# Reading a nanobody's grip on a nucleotidyltransferase domain

What does the binder cover? Its footprint runs along one face of a helix and onto the strand and loop beside it, a mixed surface with oily patches, acidic side chains and a few basic ones. The target is a polymerase nucleotidyl transferase domain-containing protein from Cyanobacteriota.

Target: MEGSCPPTTSTVAAIRRRKRDQRIVLLRQQASALLMDHPNAHLWLFGSWARGDWDAFSDVDLLAIAPSRGEANRLAEAVLEAGMADDVLALSDQEWQERRTGDDPYWRAIGRDALRLSQP

The binder is a nanobody, numbered sequentially along the chain shown.

Starting nanobody: QVQLVESGGGLVQAGGSLRLSCAASGRTFFLKAVGWFRQAQGKEREFVATISLNDGSTYYTNSVKGRFTISRDDATNTVYLQMNSLKPEDTAIYYCAANFSSLLGYGISEEDVNYWGQGTQVTVSS

A model of the two together, with the target as the first chain:
Amino acid sequence: MEGSCPPTTSTVAAIRRRKRDQRIVLLRQQASALLMDHPNAHLWLFGSWARGDWDAFSDVDLLAIAPSRGEANRLAEAVLEAGMADDVLALSDQEWQERRTGDDPYWRAIGRDALRLSQP
Amino acid sequence: QVQLVESGGGLVQAGGSLRLSCAASGRTFFLKAVGWFRQAQGKEREFVATISLNDGSTYYTNSVKGRFTISRDDATNTVYLQMNSLKPEDTAIYYCAANFSSLLGYGISEEDVNYWGQGTQVTVSS
């Protein structure tokens, strides 16, 4: 049995991965419950939690995606009212597809890093 | 749902001043930023100013810096745009805009706005 010792860099990385995974599991559970009232909509995690470079003060950033911008706005309102996220971007399906495959470096980075929280 | 109602537009002589108001109602407690866009006849709608509702920081397009001031009154859920030293090129329909994200204040394009007001006309005569 190993004695108590200070965390190493690899041990810190393992602890951080576990905390991130636990946070993502919680977010997926919250998304499943919330999306019962939002047909054909979905939620994605982006930002530092999605990338893995989060810290204790990092915001939870979500994308609220739906067939129309109006529906996406309603989902975003529900997400914020539930306290699930600190920032929410609301997009239609078409807008999301265009941005994640377009030439804007900001949106391409989000598209690469985003994690779907809802069932396909 | 959020409703935004602008007021305070009108006709003014060049060099004059106007104050626009944007009253927000409905489910407003989660709004992160409120700002102003404008659209001159025949042109695309462009960003003017925004204020963060979290920390009060403000951002302006270059052509209005030093002349326009955005502010808020949390007690009445109202955001103001004080427009001084008005020029004929400031003539436009001014739209209040609101966003769930604090990113509105970084020169956000109109496609990122969650809610729009109906617009109020500002006309600056020479």

On the target, Arg69, Asn73, Ala76, Glu77, Leu80 and Glu81 line the helix, with Asp86 and Asp87 nearby. In the first model, the binder's CDR1 reaches Glu77, Leu80, Glu81 and Asp86, while its CDR3 covers much of the rest. Every structure and every outcome here is computed; nobody has made or tested these proteins.

## The helix face, from Asn73 to Glu81

What does a hydroxyl do at the binder's Phe100? The substitution is Phe100 to Tyr, in CDR3, where Phe packs against the target's Asn73, Ala76, Glu77 and Leu80. It is predicted to be neutral, so the parent keeps Phe. Tyr still lies on Asn73, Ala76 and Leu80, and its backbone bonds to that of Val88, but Ser101 and Tyr115 lose hydrogen bonds to Asp87 and Glu77. The gains and losses may roughly cancel.

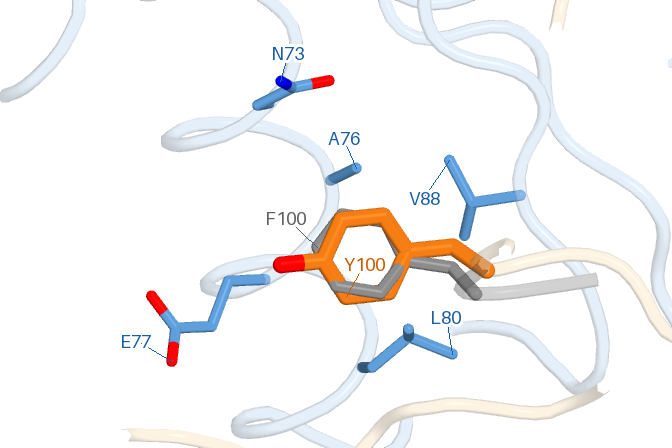
Phe100 to Tyr, with the target's Asn73, Ala76, Glu77, Leu80 and Val88; the old side chain is gray, the new one orange and the target's residues blue. In every panel, a dashed line is a polar contact in that particular model; the text follows the consensus of the predictions, so the two can differ.

And if the same Phe100, with the same neighbors, becomes Arg? Predicted binding is reduced, and the parent stands. Arg100 has no reliably modelled position. A likely reason is that a long, charged side chain poorly replaces an aromatic ring beside Ala76 and Leu80.

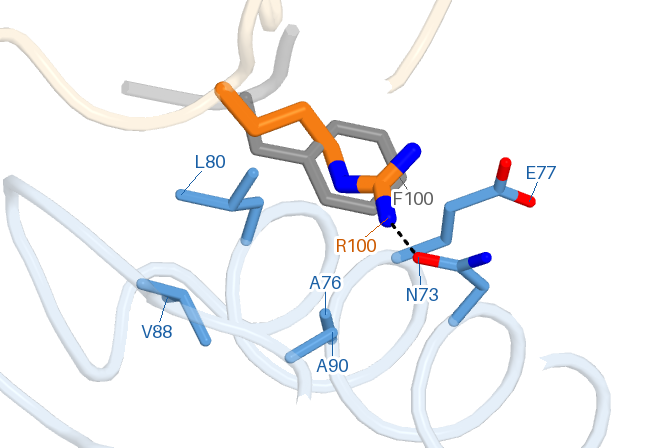
Phe100 to Arg, with the target's Asn73, Ala76, Glu77, Leu80, Val88 and Ala90.

Now consider Tyr115, near the end of CDR3, which hydrogen-bonds to the target's Glu77. What does Tyr115 to Arg do? The modelled interface improves, and this mutant becomes the parent. Arg115 forms salt bridges with Glu77 and Glu81, probably because its positive charge suits two acids. The binder also shifts: Lys32 now pairs with Asp87, while Arg27 gives up its salt bridge with Glu81.

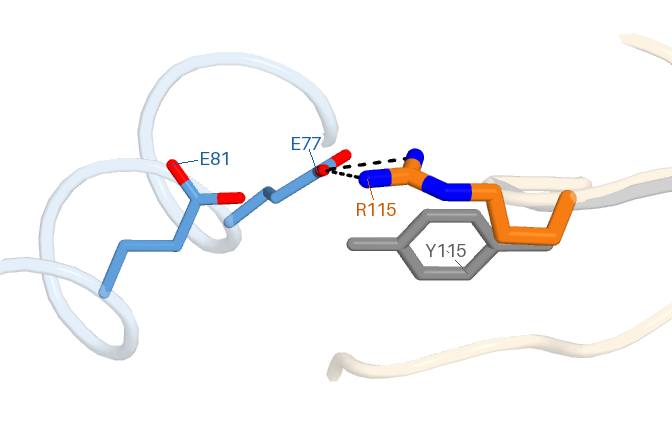
Tyr115 to Arg, with the target's Glu77 and Glu81 and the old binder laid onto the new pose.

## The Arg69 end of the helix and its surroundings

In the new parent, the binder's Asp112 makes a salt bridge with the target's Arg69, and its backbone hydrogen-bonds to Asn73. Can a small, neutral residue stand in, as in Asp112 to Ser? The substitution is predicted to be deleterious, and Asp112 stays. Ser112 is only marginally within reach of Arg69. It has neither the charge to pair with Arg69 nor much bulk to offer instead. The pose moves too, and Lys32 loses its salt bridge with Asp87.

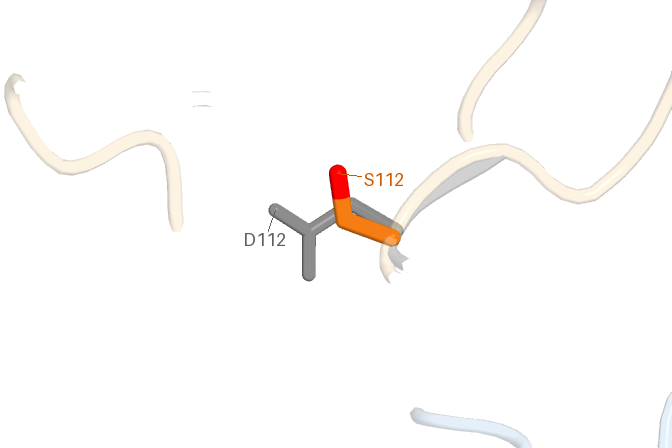
Asp112 to Ser, with the old binder laid onto the new pose and no target residue close enough to be drawn.

What if three positions change together: Phe30 to Leu in CDR1, with Glu111 to Ile and Asn114 to Asp in CDR3? Phe30 packs on the target's Leu80 and Glu81. Glu111 lies against Arg69 and Gly70 and hydrogen-bonds to the backbone of Gly70, and Asn114 hydrogen-bonds to Asn73 and Glu77. The mutant is predicted to diminish binding greatly, so none of the three is kept. The model places none of the new side chains with confidence. Asp114 would bring negative charge near Glu77, which may hurt, but this mutant cannot separate the three effects.

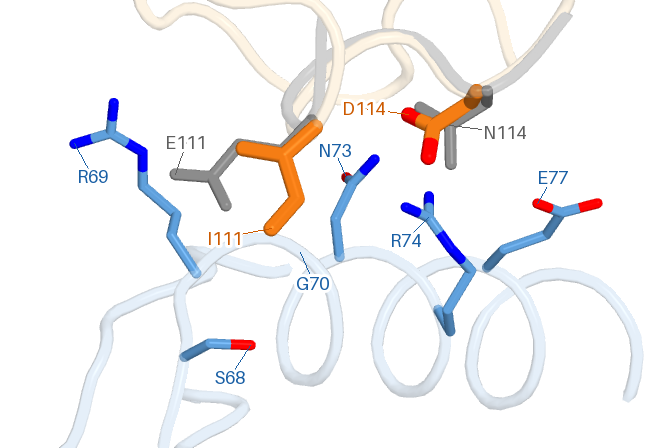
Glu111 to Ile and Asn114 to Asp, with the target's Ser68, Arg69, Gly70, Asn73, Arg74 and Glu77 and the variant laid onto the earlier design's pose.

How much rests on Ser101, a small CDR3 residue hydrogen-bonded to the target's Asn73? The substitution is Ser101 to Pro. The modelled interface deteriorates sharply, and Ser101 remains. Pro101 cannot be placed reliably. It lacks the hydroxyl that Ser offers, and its ring restricts the backbone, so either change could contribute.

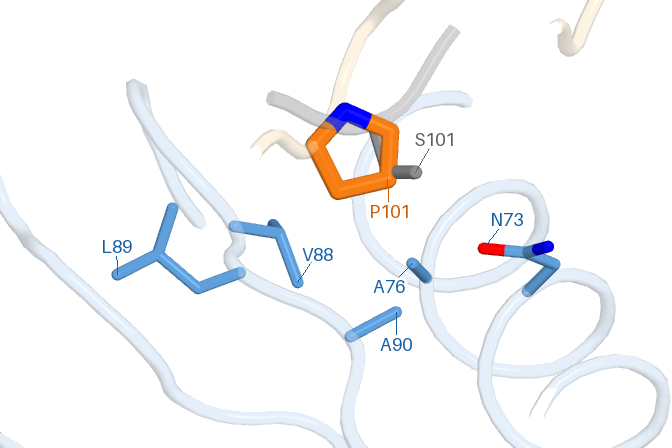
Ser101 to Pro, with the target's Asn73, Ala76, Val88, Leu89 and Ala90.

Another triple mutant: what do Leu103 to Lys, Glu111 to Ile and Asp112 to Tyr do together? Leu103 has no lasting contact with the target. Glu111 still holds Arg69 and Gly70, and Asp112 still pairs with Arg69. The combination is predicted to be beneficial, and all three substitutions enter the parent. Lys103 forms salt bridges with Asp59, Asp61 and Asp87 and packs on Phe46. Ile111 packs on Arg69, Leu91 and Glu95, while Tyr112 packs on Leu91 and Trp107 and hydrogen-bonds to Arg99 and Trp107. A positive charge among three acids is a plausible help, but the gain belongs to the set, whose pose also shifts.

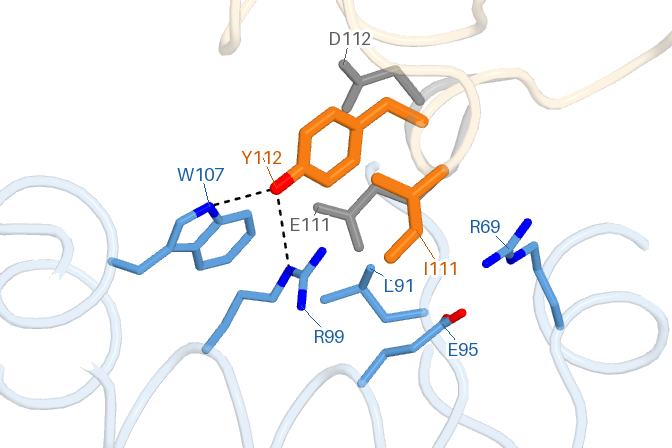
Glu111 to Ile and Asp112 to Tyr, with the target's Arg69, Leu91, Glu95, Arg99 and Trp107 and the old binder laid onto the new pose.

## From CDR1 to the tip of CDR3

What does Phe30 to Leu do alone? In this parent, Phe30 packs on the target's Glu77, Leu80 and Glu81. Predicted binding is reduced, and Phe30 stays. Leu30 keeps Glu77 and Leu80 but loses Glu81, perhaps because it is smaller than Phe. Arg27 gains a salt bridge with Glu81, yet Lys32 loses its hydrogen bond to the backbone of Asp86.

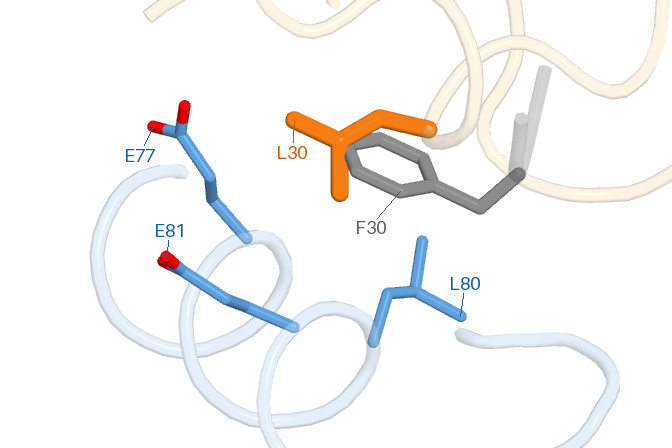
Phe30 to Leu, with the target's Glu77, Leu80 and Glu81.

Leu104, at the tip of CDR3, packs on the target's Leu89, Tyr106 and Trp107. How does this patch receive a charge, in Leu104 to Glu? The substitution is predicted to be strongly deleterious, and the parent is unchanged. Glu104 finds no stable partner on the target. An acidic side chain probably suits this largely nonpolar patch badly.

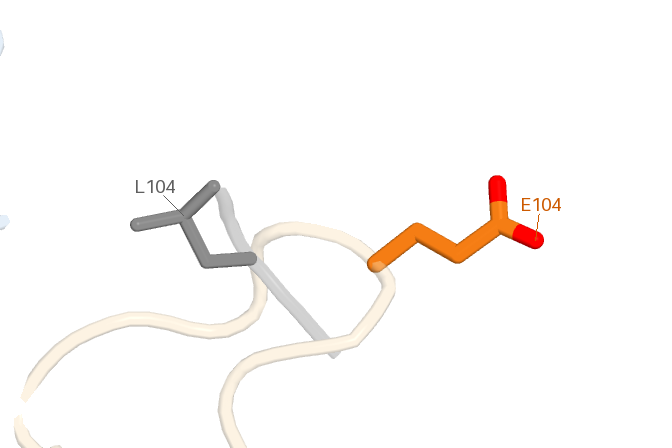
Leu104 to Glu, with the old binder laid onto the new pose and no target residue close enough to be drawn.

Can an oily side chain replace an amide, as in Asn114 to Leu? Asn114 hydrogen-bonds to the target's Asn73. The mutant is predicted to diminish binding severely, and Asn114 is retained. Leu114 has no dependable pose, and its side chain cannot make hydrogen bonds, which probably matters beside Asn73.

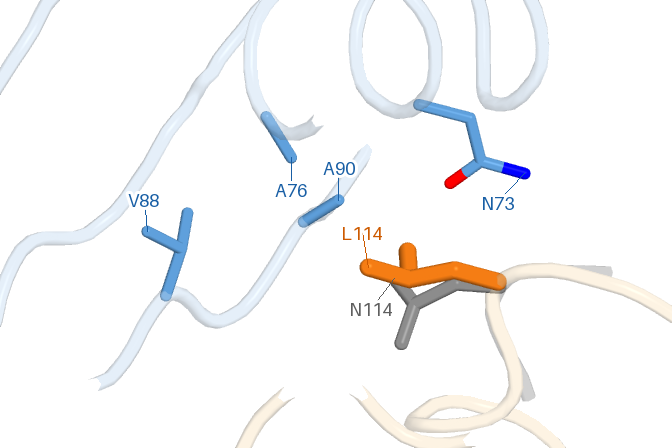
Asn114 to Leu, with the target's Asn73, Ala76, Val88 and Ala90.

Does Phe100 to Tyr behave the same way in this altered interface? Phe100 now packs on the target's Ala76, Glu77 and Leu80. This time the substitution is predicted to boost binding, and Tyr100 joins the parent. It packs on Glu77 and Leu80, hydrogen-bonds to Glu77 and makes a backbone-to-backbone bond with Val88. The hydrogen bond to Glu77, absent from the earlier Tyr100 model, is a likely part of the difference.

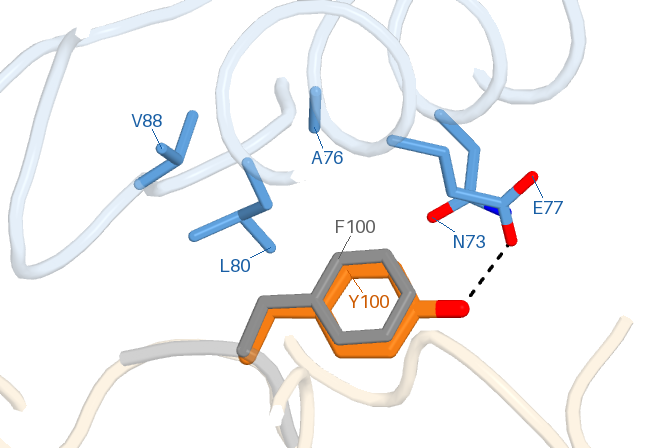
Phe100 to Tyr, with the target's Asn73, Ala76, Glu77, Leu80 and Val88.

What does the binder's Lys32 contribute, when it only grazes the target's Leu80, Asp86 and Asp87? The test is Lys32 to Tyr. The modelled interface deteriorates markedly, so Lys32 stays. Tyr32 settles on nothing, and Tyr100 loses its backbone bond to Val88. Removing a positive charge near two aspartates may cost something, though such light contacts do not fully explain so large a drop.

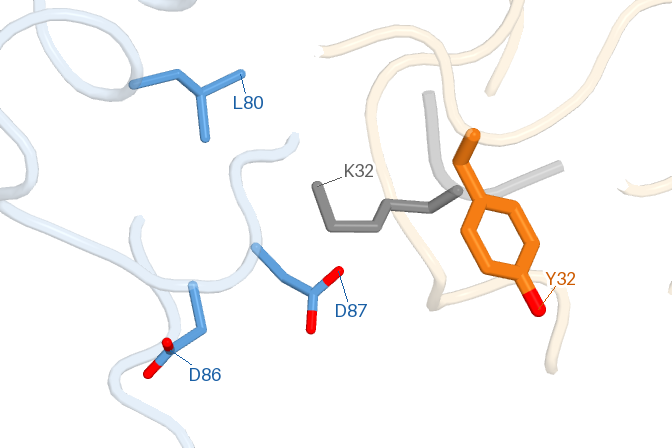
Lys32 to Tyr, with the target's Leu80, Asp86 and Asp87.

## The two ends of CDR3

Is the charge at Arg115 still useful? Arg115 to Tyr restores the original residue in place of one that forms a salt bridge with the target's Glu77. The reversal is predicted to be deleterious, and Arg115 remains. Tyr115 packs on Asn73 instead. Arg27 picks up a salt bridge with Glu77, but Tyr100 loses its hydrogen bond there. The neutral side chain presumably offers Glu77 less than Arg does.

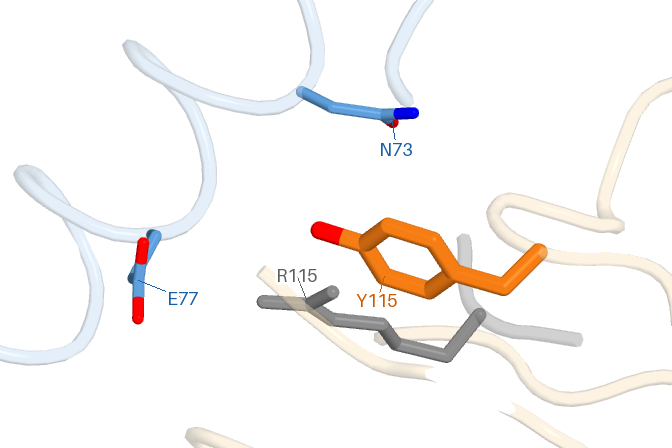
Arg115 to Tyr, with the target's Asn73 and Glu77.

How much does a single hydroxyl matter in Ser102 to Ala? The side chain of Ser102 hydrogen-bonds to the target's Asp87. Predicted binding is essentially unchanged, and the parent keeps Ser. Ala102 still reaches Asp87 through a backbone hydrogen bond, which may compensate for the missing hydroxyl.

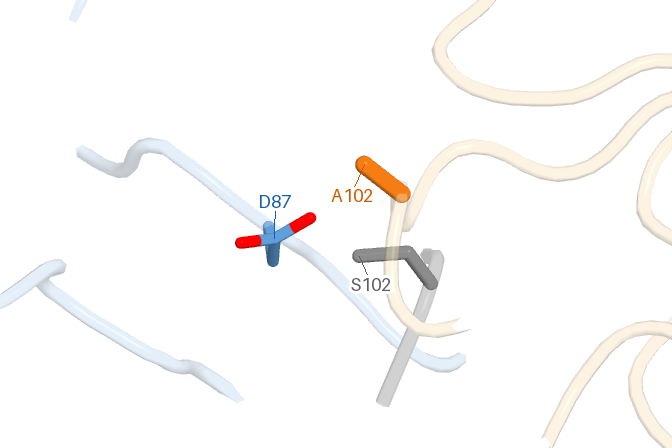
Ser102 to Ala, with the target's Asp87.

Suppose the amide at position 114 is kept but its side chain grows by one carbon, in Asn114 to Gln. Is that close enough? Asn114 bonds to the target's Asn73 through both side chain and backbone. The substitution is predicted to be highly deleterious, and Asn114 stays. Gln114 keeps the backbone bond and packs on Asn73, but its side chain no longer hydrogen-bonds there. The extra length is a plausible cause.

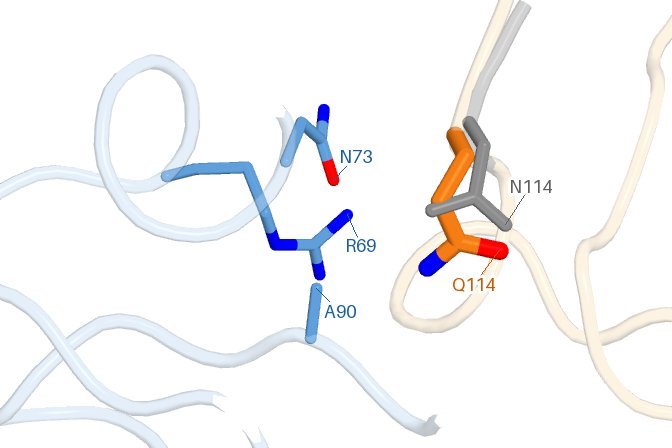
Asn114 to Gln, with the target's Arg69, Asn73 and Ala90.

What can Gly105 to Pro change, when Gly105 has no lasting contact with the target? The modelled interface improves, and Pro105 is carried forward. The new ring packs on the target's Tyr106 and Trp107, so added nonpolar surface beside two aromatics is a reasonable explanation.

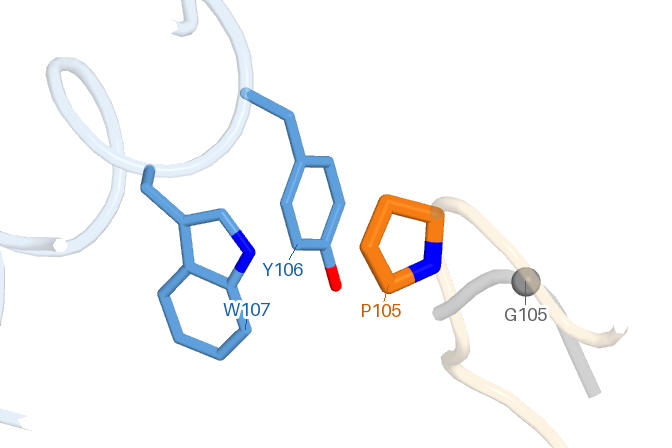
Gly105 to Pro, with the target's Tyr106 and Trp107.

Finally, does Phe30 to Leu fare differently in this parent, where Phe30 again packs on the target's Glu77, Leu80 and Glu81? It is predicted to be deleterious, and Phe30 stays. Leu30 holds Glu77 and Leu80 but again misses Glu81, consistent with its smaller size.

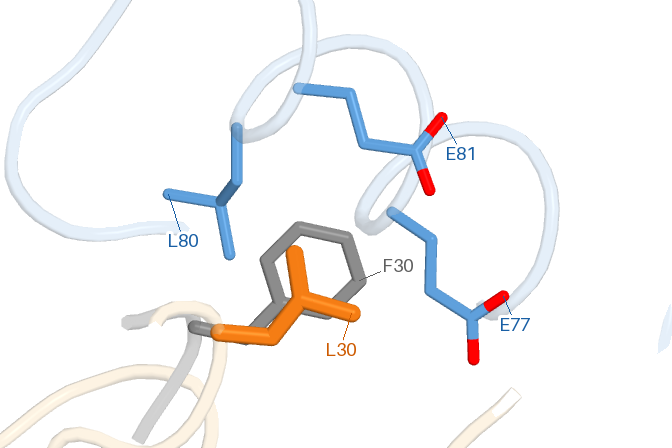
Phe30 to Leu, with the target's Glu77, Leu80 and Glu81.

The best design is therefore the parent carrying Tyr100, Lys103, Pro105, Ile111, Tyr112 and Arg115, and it is predicted to bind far better than the start.

Final nanobody: QVQLVESGGGLVQAGGSLRLSCAASGRTFFLKAVGWFRQAQGKEREFVATISLNDGSTYYTNSVKGRFTISRDDATNTVYLQMNSLKPEDTAIYYCAANYSSKLPYGISEIYVNRWGQGTQVTVSS

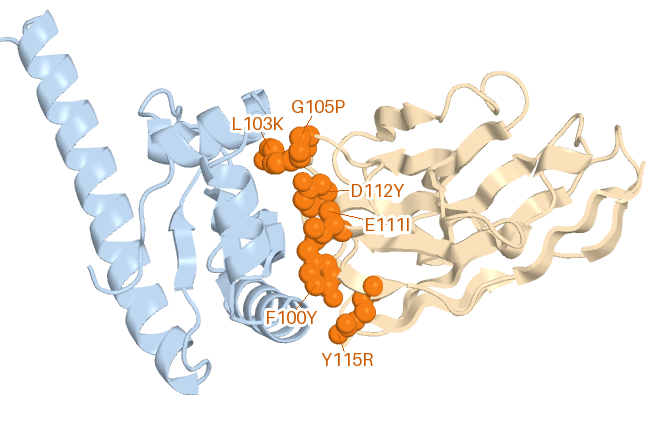
The whole final complex, with the target pale blue, the binder pale orange and the side chains that differ from the start shown as orange spheres.

## What this target wants from a binder

Which positions carry the interface? Along the helix, the predictions favor an aromatic residue at 30, where Leu loses ground twice, and an aromatic at 100, where Arg does worse and the benefit of Tyr over Phe depends on the surrounding interface. They favor Arg at 115 to meet Glu77, Lys at 32 near Asp86 and Asp87, and Asn at 114, where Leu, Gln and a triple mutant containing Asp all fare much worse.

At the tip of CDR3, they favor nonpolar Leu104 and Pro105 near Leu89, Tyr106 and Trp107. Lys103, Ile111 and Tyr112 work as a set, so their separate worth remains open. Ser101 is better left alone than turned into Pro, while Ser102 tolerates Ala.

What is best avoided? The predictions speak against an acid at 104, a small Ser in place of Asp112, and the loss of positive charge at 32 or 115.